Substitutions in a minibinder against a Bacteroidota four-helix bundle protein

The target was a four-helix bundle protein from Bacteroidota, possibly a single domain of it, and the starting design was a helical minibinder of 78 residues. All structures and binding outcomes described here were computed, and none was measured.

Target sequence: MDEFSFKNLVVWQKAMDFADECLQITEAIKGHFRLCEQLESCSCSVPQNIAEGKGRFSNKDFVRFLHFARGSLFEAITVLNIFFRRGYIQKSKLDLLELKSMEILKMLNALITSKR

Starting design: GLEEALRRAIAEARKHSPLFGLQVRYAVRRARRRGLAEEALPILQDFVESLRRSPESEWLAVNRAFRARFGAFLRRNQ

Predicted complex (target, then binder):
């Protein structure tokens, strides 16, 4: 399996979609640079860590990066909840993103288990 | 202009991978917030050129180098 095969991972594709949606949110917000940058950073880290892990030689390294991706996903969910509490996004948007994140989380956990 | 060149850098990076398009888009956001979009442009263009000149097996390493260079650029201009 080549180093660039992460493109074939459904979890990576969904993580890319999630990150894109988070960027669309922050692009629509004026101000609040620090909070927006936090969401952008953690959401973009999810697909980045999946890709980095898949490009490694060992399953141990892959699992390590999958844990990093999982941590970034949890951070993104936390920041999205803060966005909701501050009125930056509606409940329906938060609920949709939480559903998408749960799907990603399940796939990450399954992949981690399969590679241990 | 600057905006067209930034948009082109995002699009060109995306042609190689949506991941790299995402990374350039994120980098552009960080540069704009700091008033550094014009200064950032050559760094973004160098990343795109490095992707173009490199085989696909090297693209993750090229991306790592870009992210390191861009981070240093932002720190130096704070």
């Amino acid at each position: 399996m080549d180093e660039f095969s992460f493109k074939n991972l459904v979890v990576w594709q969904k993580a890319m979609d999630f990150a894109d949606e988070c960027l669309q949110i922050t692009e629509a917000i004026k101000g609040h640079f620090r909070l927006c940058e936090q969401l952008e950073s953690c959401s973009c880290s999810v697909p980045q860590n999946i890709a980095e892990g898949k490009g490694r030689f060992s399953n141990k390294d892959f699992v390590r990066f999958l844990h990093f991706a999982r941590g970034s996903l949890f951070e993104a969910i936390t920041v999205l909840n803060i966005f909701f509490r501050r009125g930056y996004i509606q409940k329906s948007k938060l609920d949709l993103l939480e559903l998408k994140s749960m799907e990603i989380l399940k796939m990450l956990n399954a992949l981690i288990t399969s590679k241990r | 202009g600057l905006e067209e060149a930034l948009r082109r850098a995002i699009a060109e990076a995306r042609k190689h991978s949506p991941l790299f398009g995402l990374q350039v888009r994120y980098a552009v956001r960080r540069a704009r917030r700091r008033g550094l979009a014009e200064e950032a442009l050559p760094i973004l263009q160098d990343f795109v050129e490095s992707l173009r000149r490199s085989p696909e097996s090297e693209w993750l390493a090229v991306n790592r180098a870009f992210r390191a260079r861009f981070g240093a650029f932002l720190r130096r201009n704070q």

The binder sat on the target mainly through helices 2 and 4. Early in helix 2, P18 rested against target W12, L19 lay among target F6, M16, P47 and Q48, and L22 met target M16, A19, L23 and C44. Binder Q23 hydrogen-bonded to target Q48, and binder Y26 covered target E40, S41 and C44. Binder R25, R29, R33 and R34 formed salt bridges along an acidic stretch of the target comprising D20, E27, E37 and E40.

From helix 4, L60 contacted target F6 and A51, N63 and R67 met target Q48, and E56 and R64 paired with target K7 and E52, respectively. Binder S17, F20 and W59 gathered around target F4. Each trial was made from the best design so far, the current lead, and compared with it.

1. L22F+R33K+W59Y ranked far lower than the starting design. The model could not place this binder with confidence, so no new contacts could be assigned. Phenylalanine may have been too bulky for the nonpolar site that binder L22 had filled, but the changes at positions 33 and 59 could also have contributed.

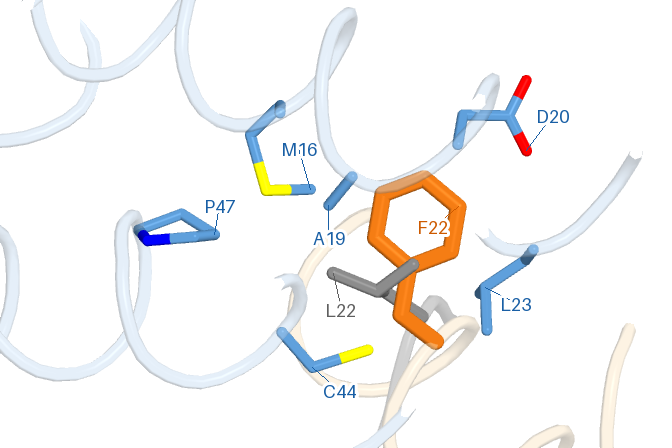
Binder L22F, with the old side chain in gray, the new one in orange, and target M16, A19, D20, L23, C44 and P47 in blue. In every panel, a dashed line is a polar contact in that particular model; the text goes by what most predictions agree on, which may be fewer bonds.

2. With S17N+Q23M+R67Q, predicted affinity increased, and the variant became the current lead. Binder N17 lay against target F6 and K7, where serine had met F4. Binder M23 gave up a hydrogen bond to target Q48 but lay across both C44 and Q48, while binder Q67 gained a hydrogen bond to Q48 and binder N63 lost its own. Flexible, nonpolar methionine plausibly suited the surface near the cysteine, although no substitution could be credited alone.

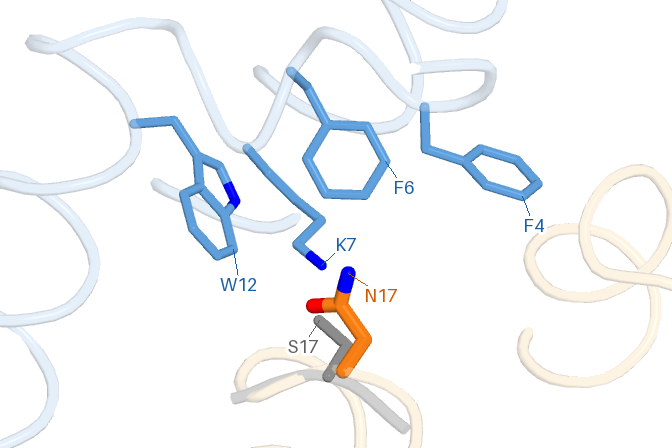
Binder S17N beside target F4, F6, K7 and W12.

3. R30K had a negative predicted effect and was discarded. Arginine and lysine both carried a positive charge and only grazed target E37, so the contacts did not explain the decline.

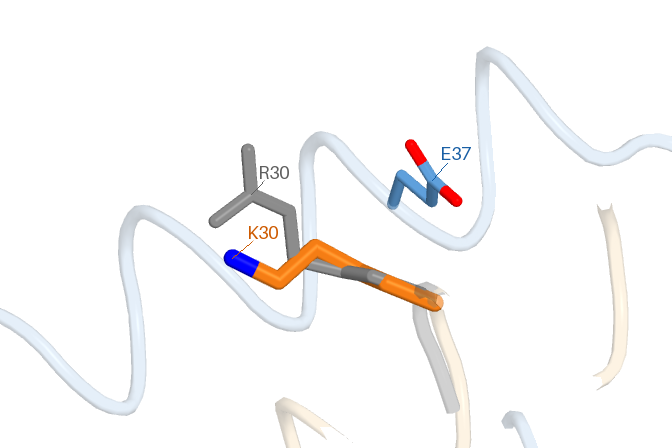
Binder R30K with target E37.

4. N63L made the design more likely to bind, by the model, and was carried forward. In the current lead, binder N63 had only marginal contact with target Q48, whereas leucine settled against it. Since this was the only change, the gain belonged to it. A likely reason was that an amide no longer hydrogen-bonded to the target gave way to a similarly sized hydrocarbon, which costs less to remove from water.

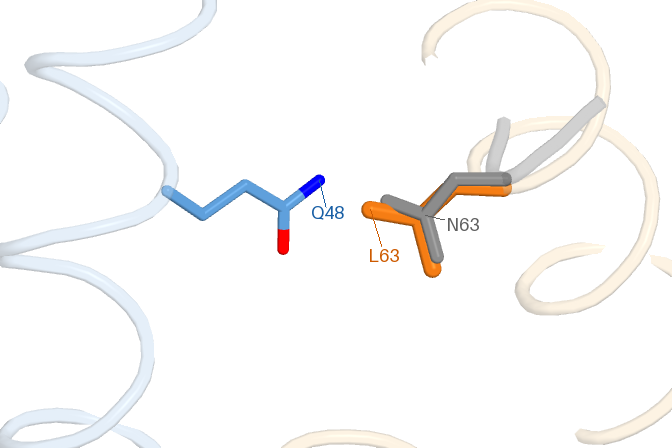
Binder N63L with target Q48.

5. Predicted affinity decreased with R33I+E56W+S57F, and the current lead stood. Binder I33 kept the contact with target F33 but lost arginine's salt bridges to target E37 and E40. Binder W56 reached target E3 as well as F4, while binder F57 lost serine's faint contact with the target's N-terminus. The added contacts, including one between binder R29 and target E40, may not have repaid the lost charge pairing.

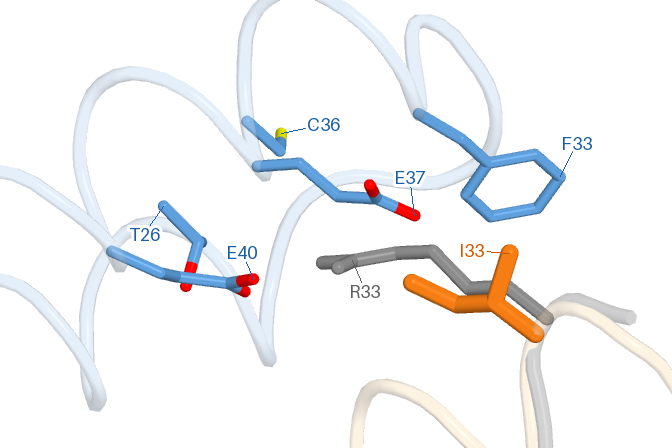
Binder R33I among target T26, F33, C36, E37 and E40.

6. A11E+W59Q+F70H ranked higher and became the current lead. Binder positions 11 and 70 had no lasting contact with the target before or after, and Q59 gave up the contact that tryptophan had made with target F4. The contacts therefore offered no explanation for the gain. All three substitutions increased polarity and may have acted through the binder's own fold or surface.

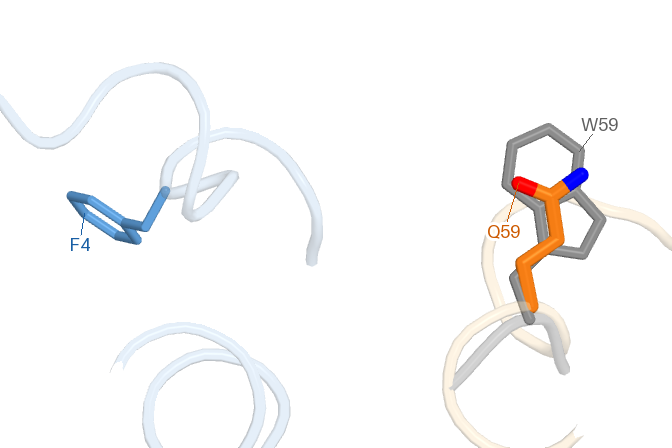
Binder W59Q with target F4.

7. M23K+Y26R+Q67R was far less likely to bind, by the model, and was dropped. No reliable bound arrangement emerged. Binder M23 and Y26 had both covered target C44, and Q67 had hydrogen-bonded to target Q48. Crowding positive charges over this largely uncharged patch, beside an already arginine-rich helix face, probably carried a cost in desolvation and repulsion.

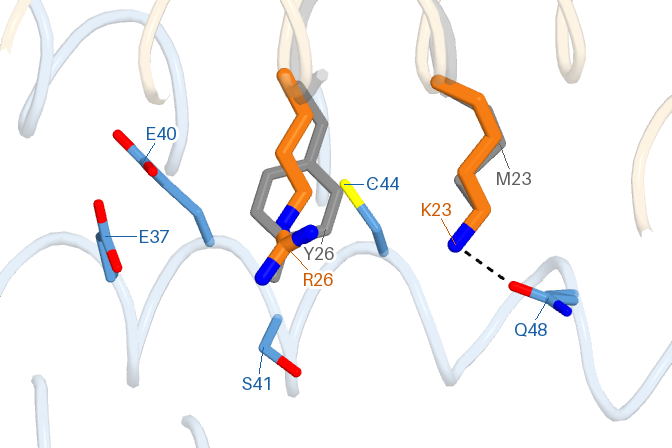
Binder Y26R and M23K with target E37, E40, S41, C44 and Q48.

8. E4A+E39R+S54A left predicted affinity about unchanged and was not adopted. None of these binder positions engaged the target in either form, which was consistent with their tolerating even a charge reversal.

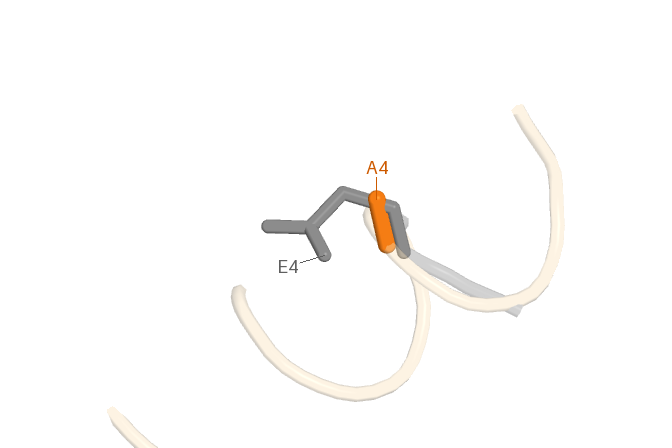
Binder E4A, with no target residue near enough to be drawn.

9. The predicted effect of N17S+L19F+Q67R was strongly negative, and the current lead was retained. Binder F19 reached target W12 and A51 but lost leucine's contacts with F6 and P47. Binder S17 only brushed target K7 and W12, though R67 still hydrogen-bonded to target Q48. Elsewhere, binder P18 left target W12, M23 left target Q48, and R33 lost its salt bridge to target E37. Losses spread so far along helix 2 suggested that the larger ring had shifted the helix, although L19F was not tested alone.

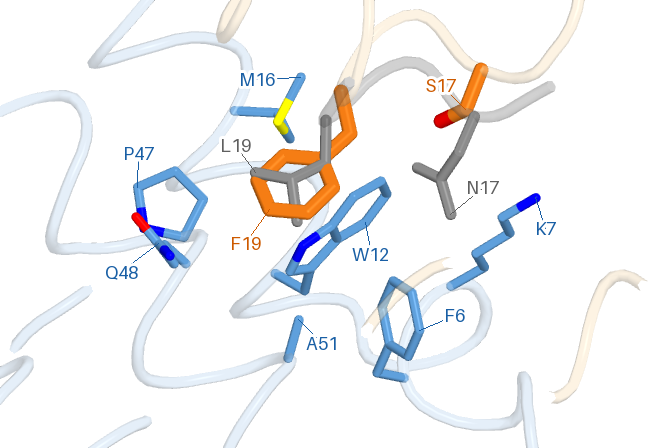
Binder L19F and N17S with target F6, K7, W12, M16, P47, Q48 and A51.

10. R25G+E56N+L63T sharply decreased predicted affinity and was rejected. Glycine removed binder R25's salt bridges to target D20 and E27 and its contact with target L23, and may also have loosened the helix. The shorter T63 no longer reached target Q48, and binder P18, L22 and M23 each lost contact with part of the target's nonpolar surface. New contacts from binder N56, R29 and R30, including a salt bridge from R29 to target E27, evidently did not compensate.

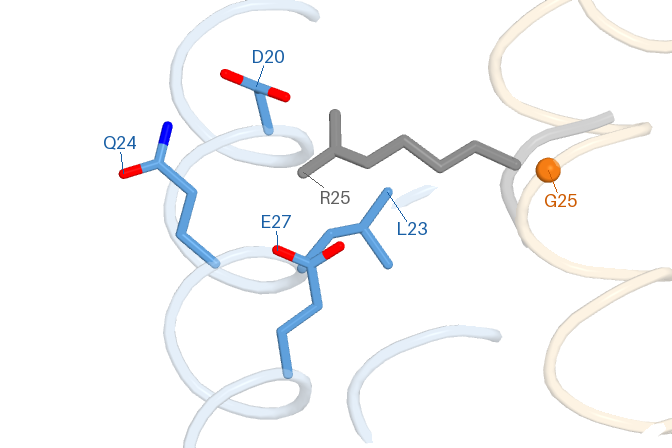
Binder R25G with target D20, L23, Q24 and E27.

11. R30K, now made in a binder carrying the substitutions of trials 4 and 6, ranked about level with the current lead and was not kept. Lysine made fuller contact with target E37 than arginine had, without predicted benefit. Set beside trial 3, this suggested that the effect of a conservative change at the rim could depend on the rest of the design.

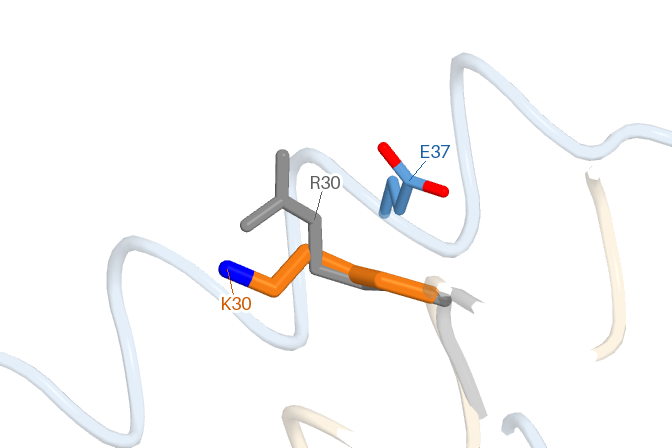
Binder R30K beside target E37.

12. P18F+R30Y+L63H ranked far lower and was set aside. The model found no dependable placement for it. The compact binder P18 had fitted against target W12 at the start of helix 2, a place where proline is often well suited, and L63 had lain against target Q48. A bulky ring at the first site or a polar one at the second could have spoiled the fit, and R30Y also removed a positive charge near target E37.

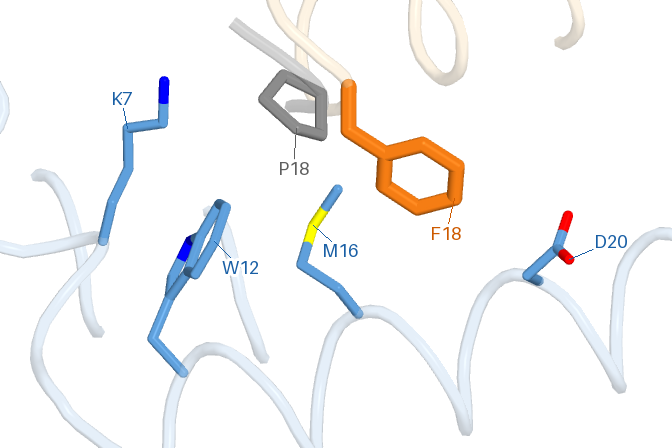
Binder P18F with target K7, W12, M16 and D20.

13. N17E+L63F+R64Y made binding much less likely, by the model, so the current lead stayed. Binder E17 gained a salt bridge to target K7, as did binder R30 to target E37. However, Y64 lost the salt bridge to target E52, F63 made no lasting target contact, P18 left target W12, and L19 left target P47 and Q48. New charge pairs at the edges, and removal of a like charge near target R56, apparently counted for less than these losses.

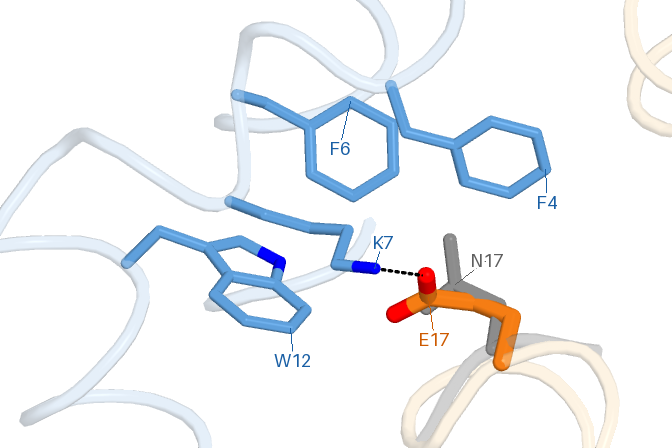
Binder N17E with target F4, F6, K7 and W12.

14. Predicted affinity decreased steeply with L19V+Y26T+R64L, which was not retained. The binder's position on the target became uncertain. Valine and threonine are shorter than the residues they replaced and less favorable in a helix, so they may have underfilled the sites around target M16 and C44. Leucine at binder position 64 could not have kept the salt bridge to target E52.

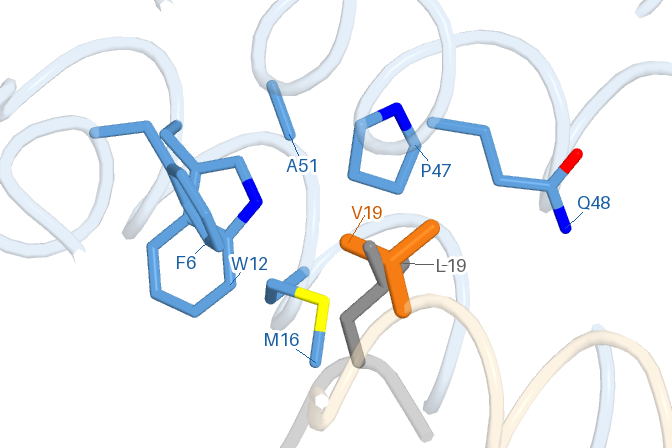
Binder L19V among target F6, W12, M16, P47, Q48 and A51.

15. K15R had an essentially neutral predicted effect and was not taken up. It preserved the charge at a position in binder helix 1 where neither side chain made sustained contact with the target.

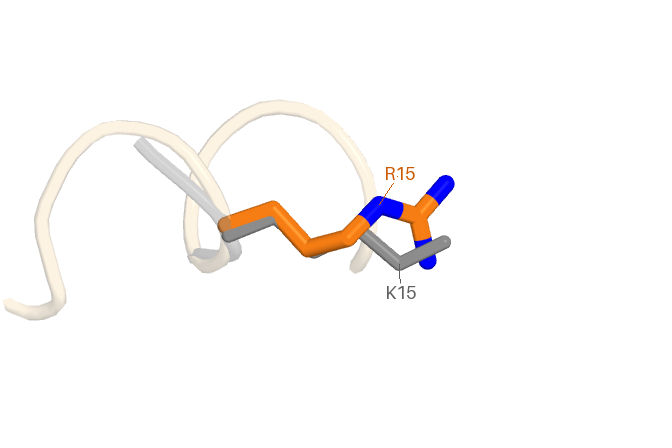
Binder K15R, with no target residue close enough to show.

16. R25Q+R30M+Q67I ranked lower and did not replace the current lead. Binder Q25 still lay against target L23 but lacked the salt bridges to target D20 and E27. Binder I67 could not hydrogen-bond to target Q48, and M30, like arginine, only skimmed target E37. Binder M23 also left target C44 and Q48, while N17 and F20 picked up target F4. The lost polar pairings were a plausible cause, though their shares could not be separated.

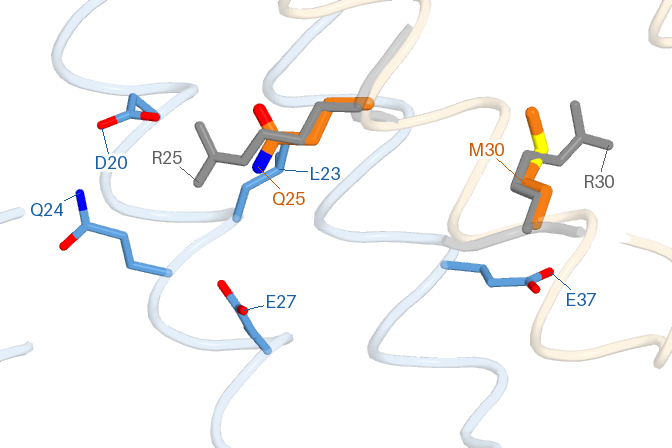
Binder R25Q and R30M with target D20, L23, Q24, E27 and E37.

17. For N17M+P18F+R29Y, the predicted effect was large and negative, and the current lead remained. The modelled complex was too uncertain to interpret. Binder R29 had formed a salt bridge with target E40 and a hydrogen bond to the backbone of target T26, a combination tyrosine could not reproduce. P18F had also accompanied the uncertain placement in trial 12, which cast suspicion on it without isolating it.

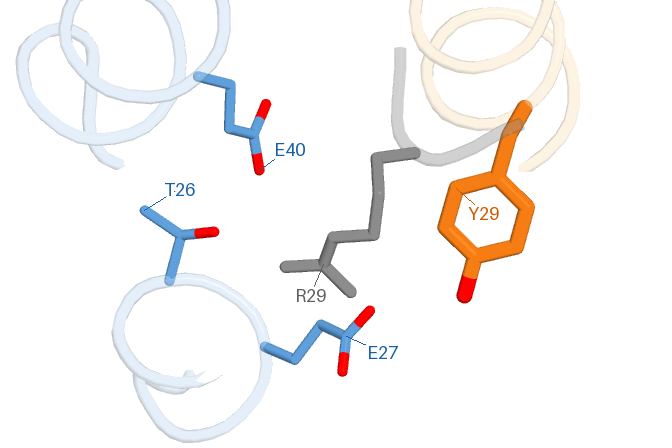
Binder R29Y with target T26, E27 and E40.

The best design overall was the one from trial 6, carrying A11E+S17N+Q23M+W59Q+N63L+R67Q+F70H. It ranked far higher than the starting design, and its interface was predicted with confidence.

Final design: GLEEALRRAIEEARKHNPLFGLMVRYAVRRARRRGLAEEALPILQDFVESLRRSPESEQLAVLRAFQARHGAFLRRNQ

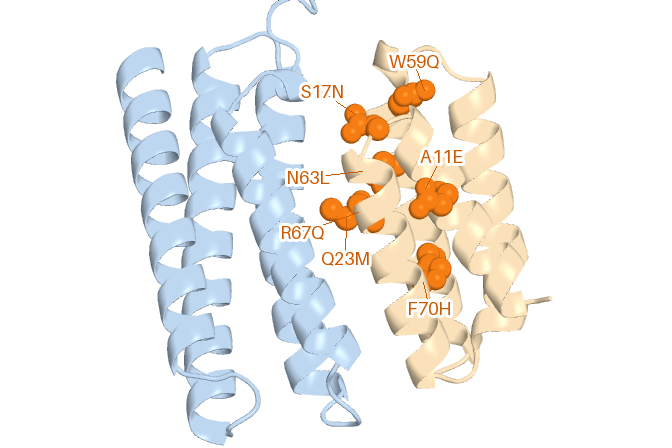
The whole final complex, with the target in pale blue, the binder in pale orange, and side chains that differ from the start as orange spheres.

The predictions favored a binder helix that was nonpolar at one end and basic at the other. Binder P18, L19 and L22 supplied compact or aliphatic side chains for the surface around target W12 and M16, while M23 and the aromatic Y26 covered target C44. Arginines at binder positions 25, 29, 33 and 34 matched target D20, E27, E37 and E40. Target Q48 was best served by leucine at binder position 63, the only gain traced to a single substitution, alongside a hydrogen-bonding glutamine at 67. Binder N17 and L60 met target F6, and binder R64 paired with target E52.

The evidence on what to avoid came mostly from combined substitutions. Within that limit, the predictions disfavored phenylalanine at binder positions 18, 19 and 22, shorter branched residues at 19 and 26, positive charge at 23 and 26, threonine or a ring at 63, and loss of the salt-bridging arginines at 25, 29, 33 and 64.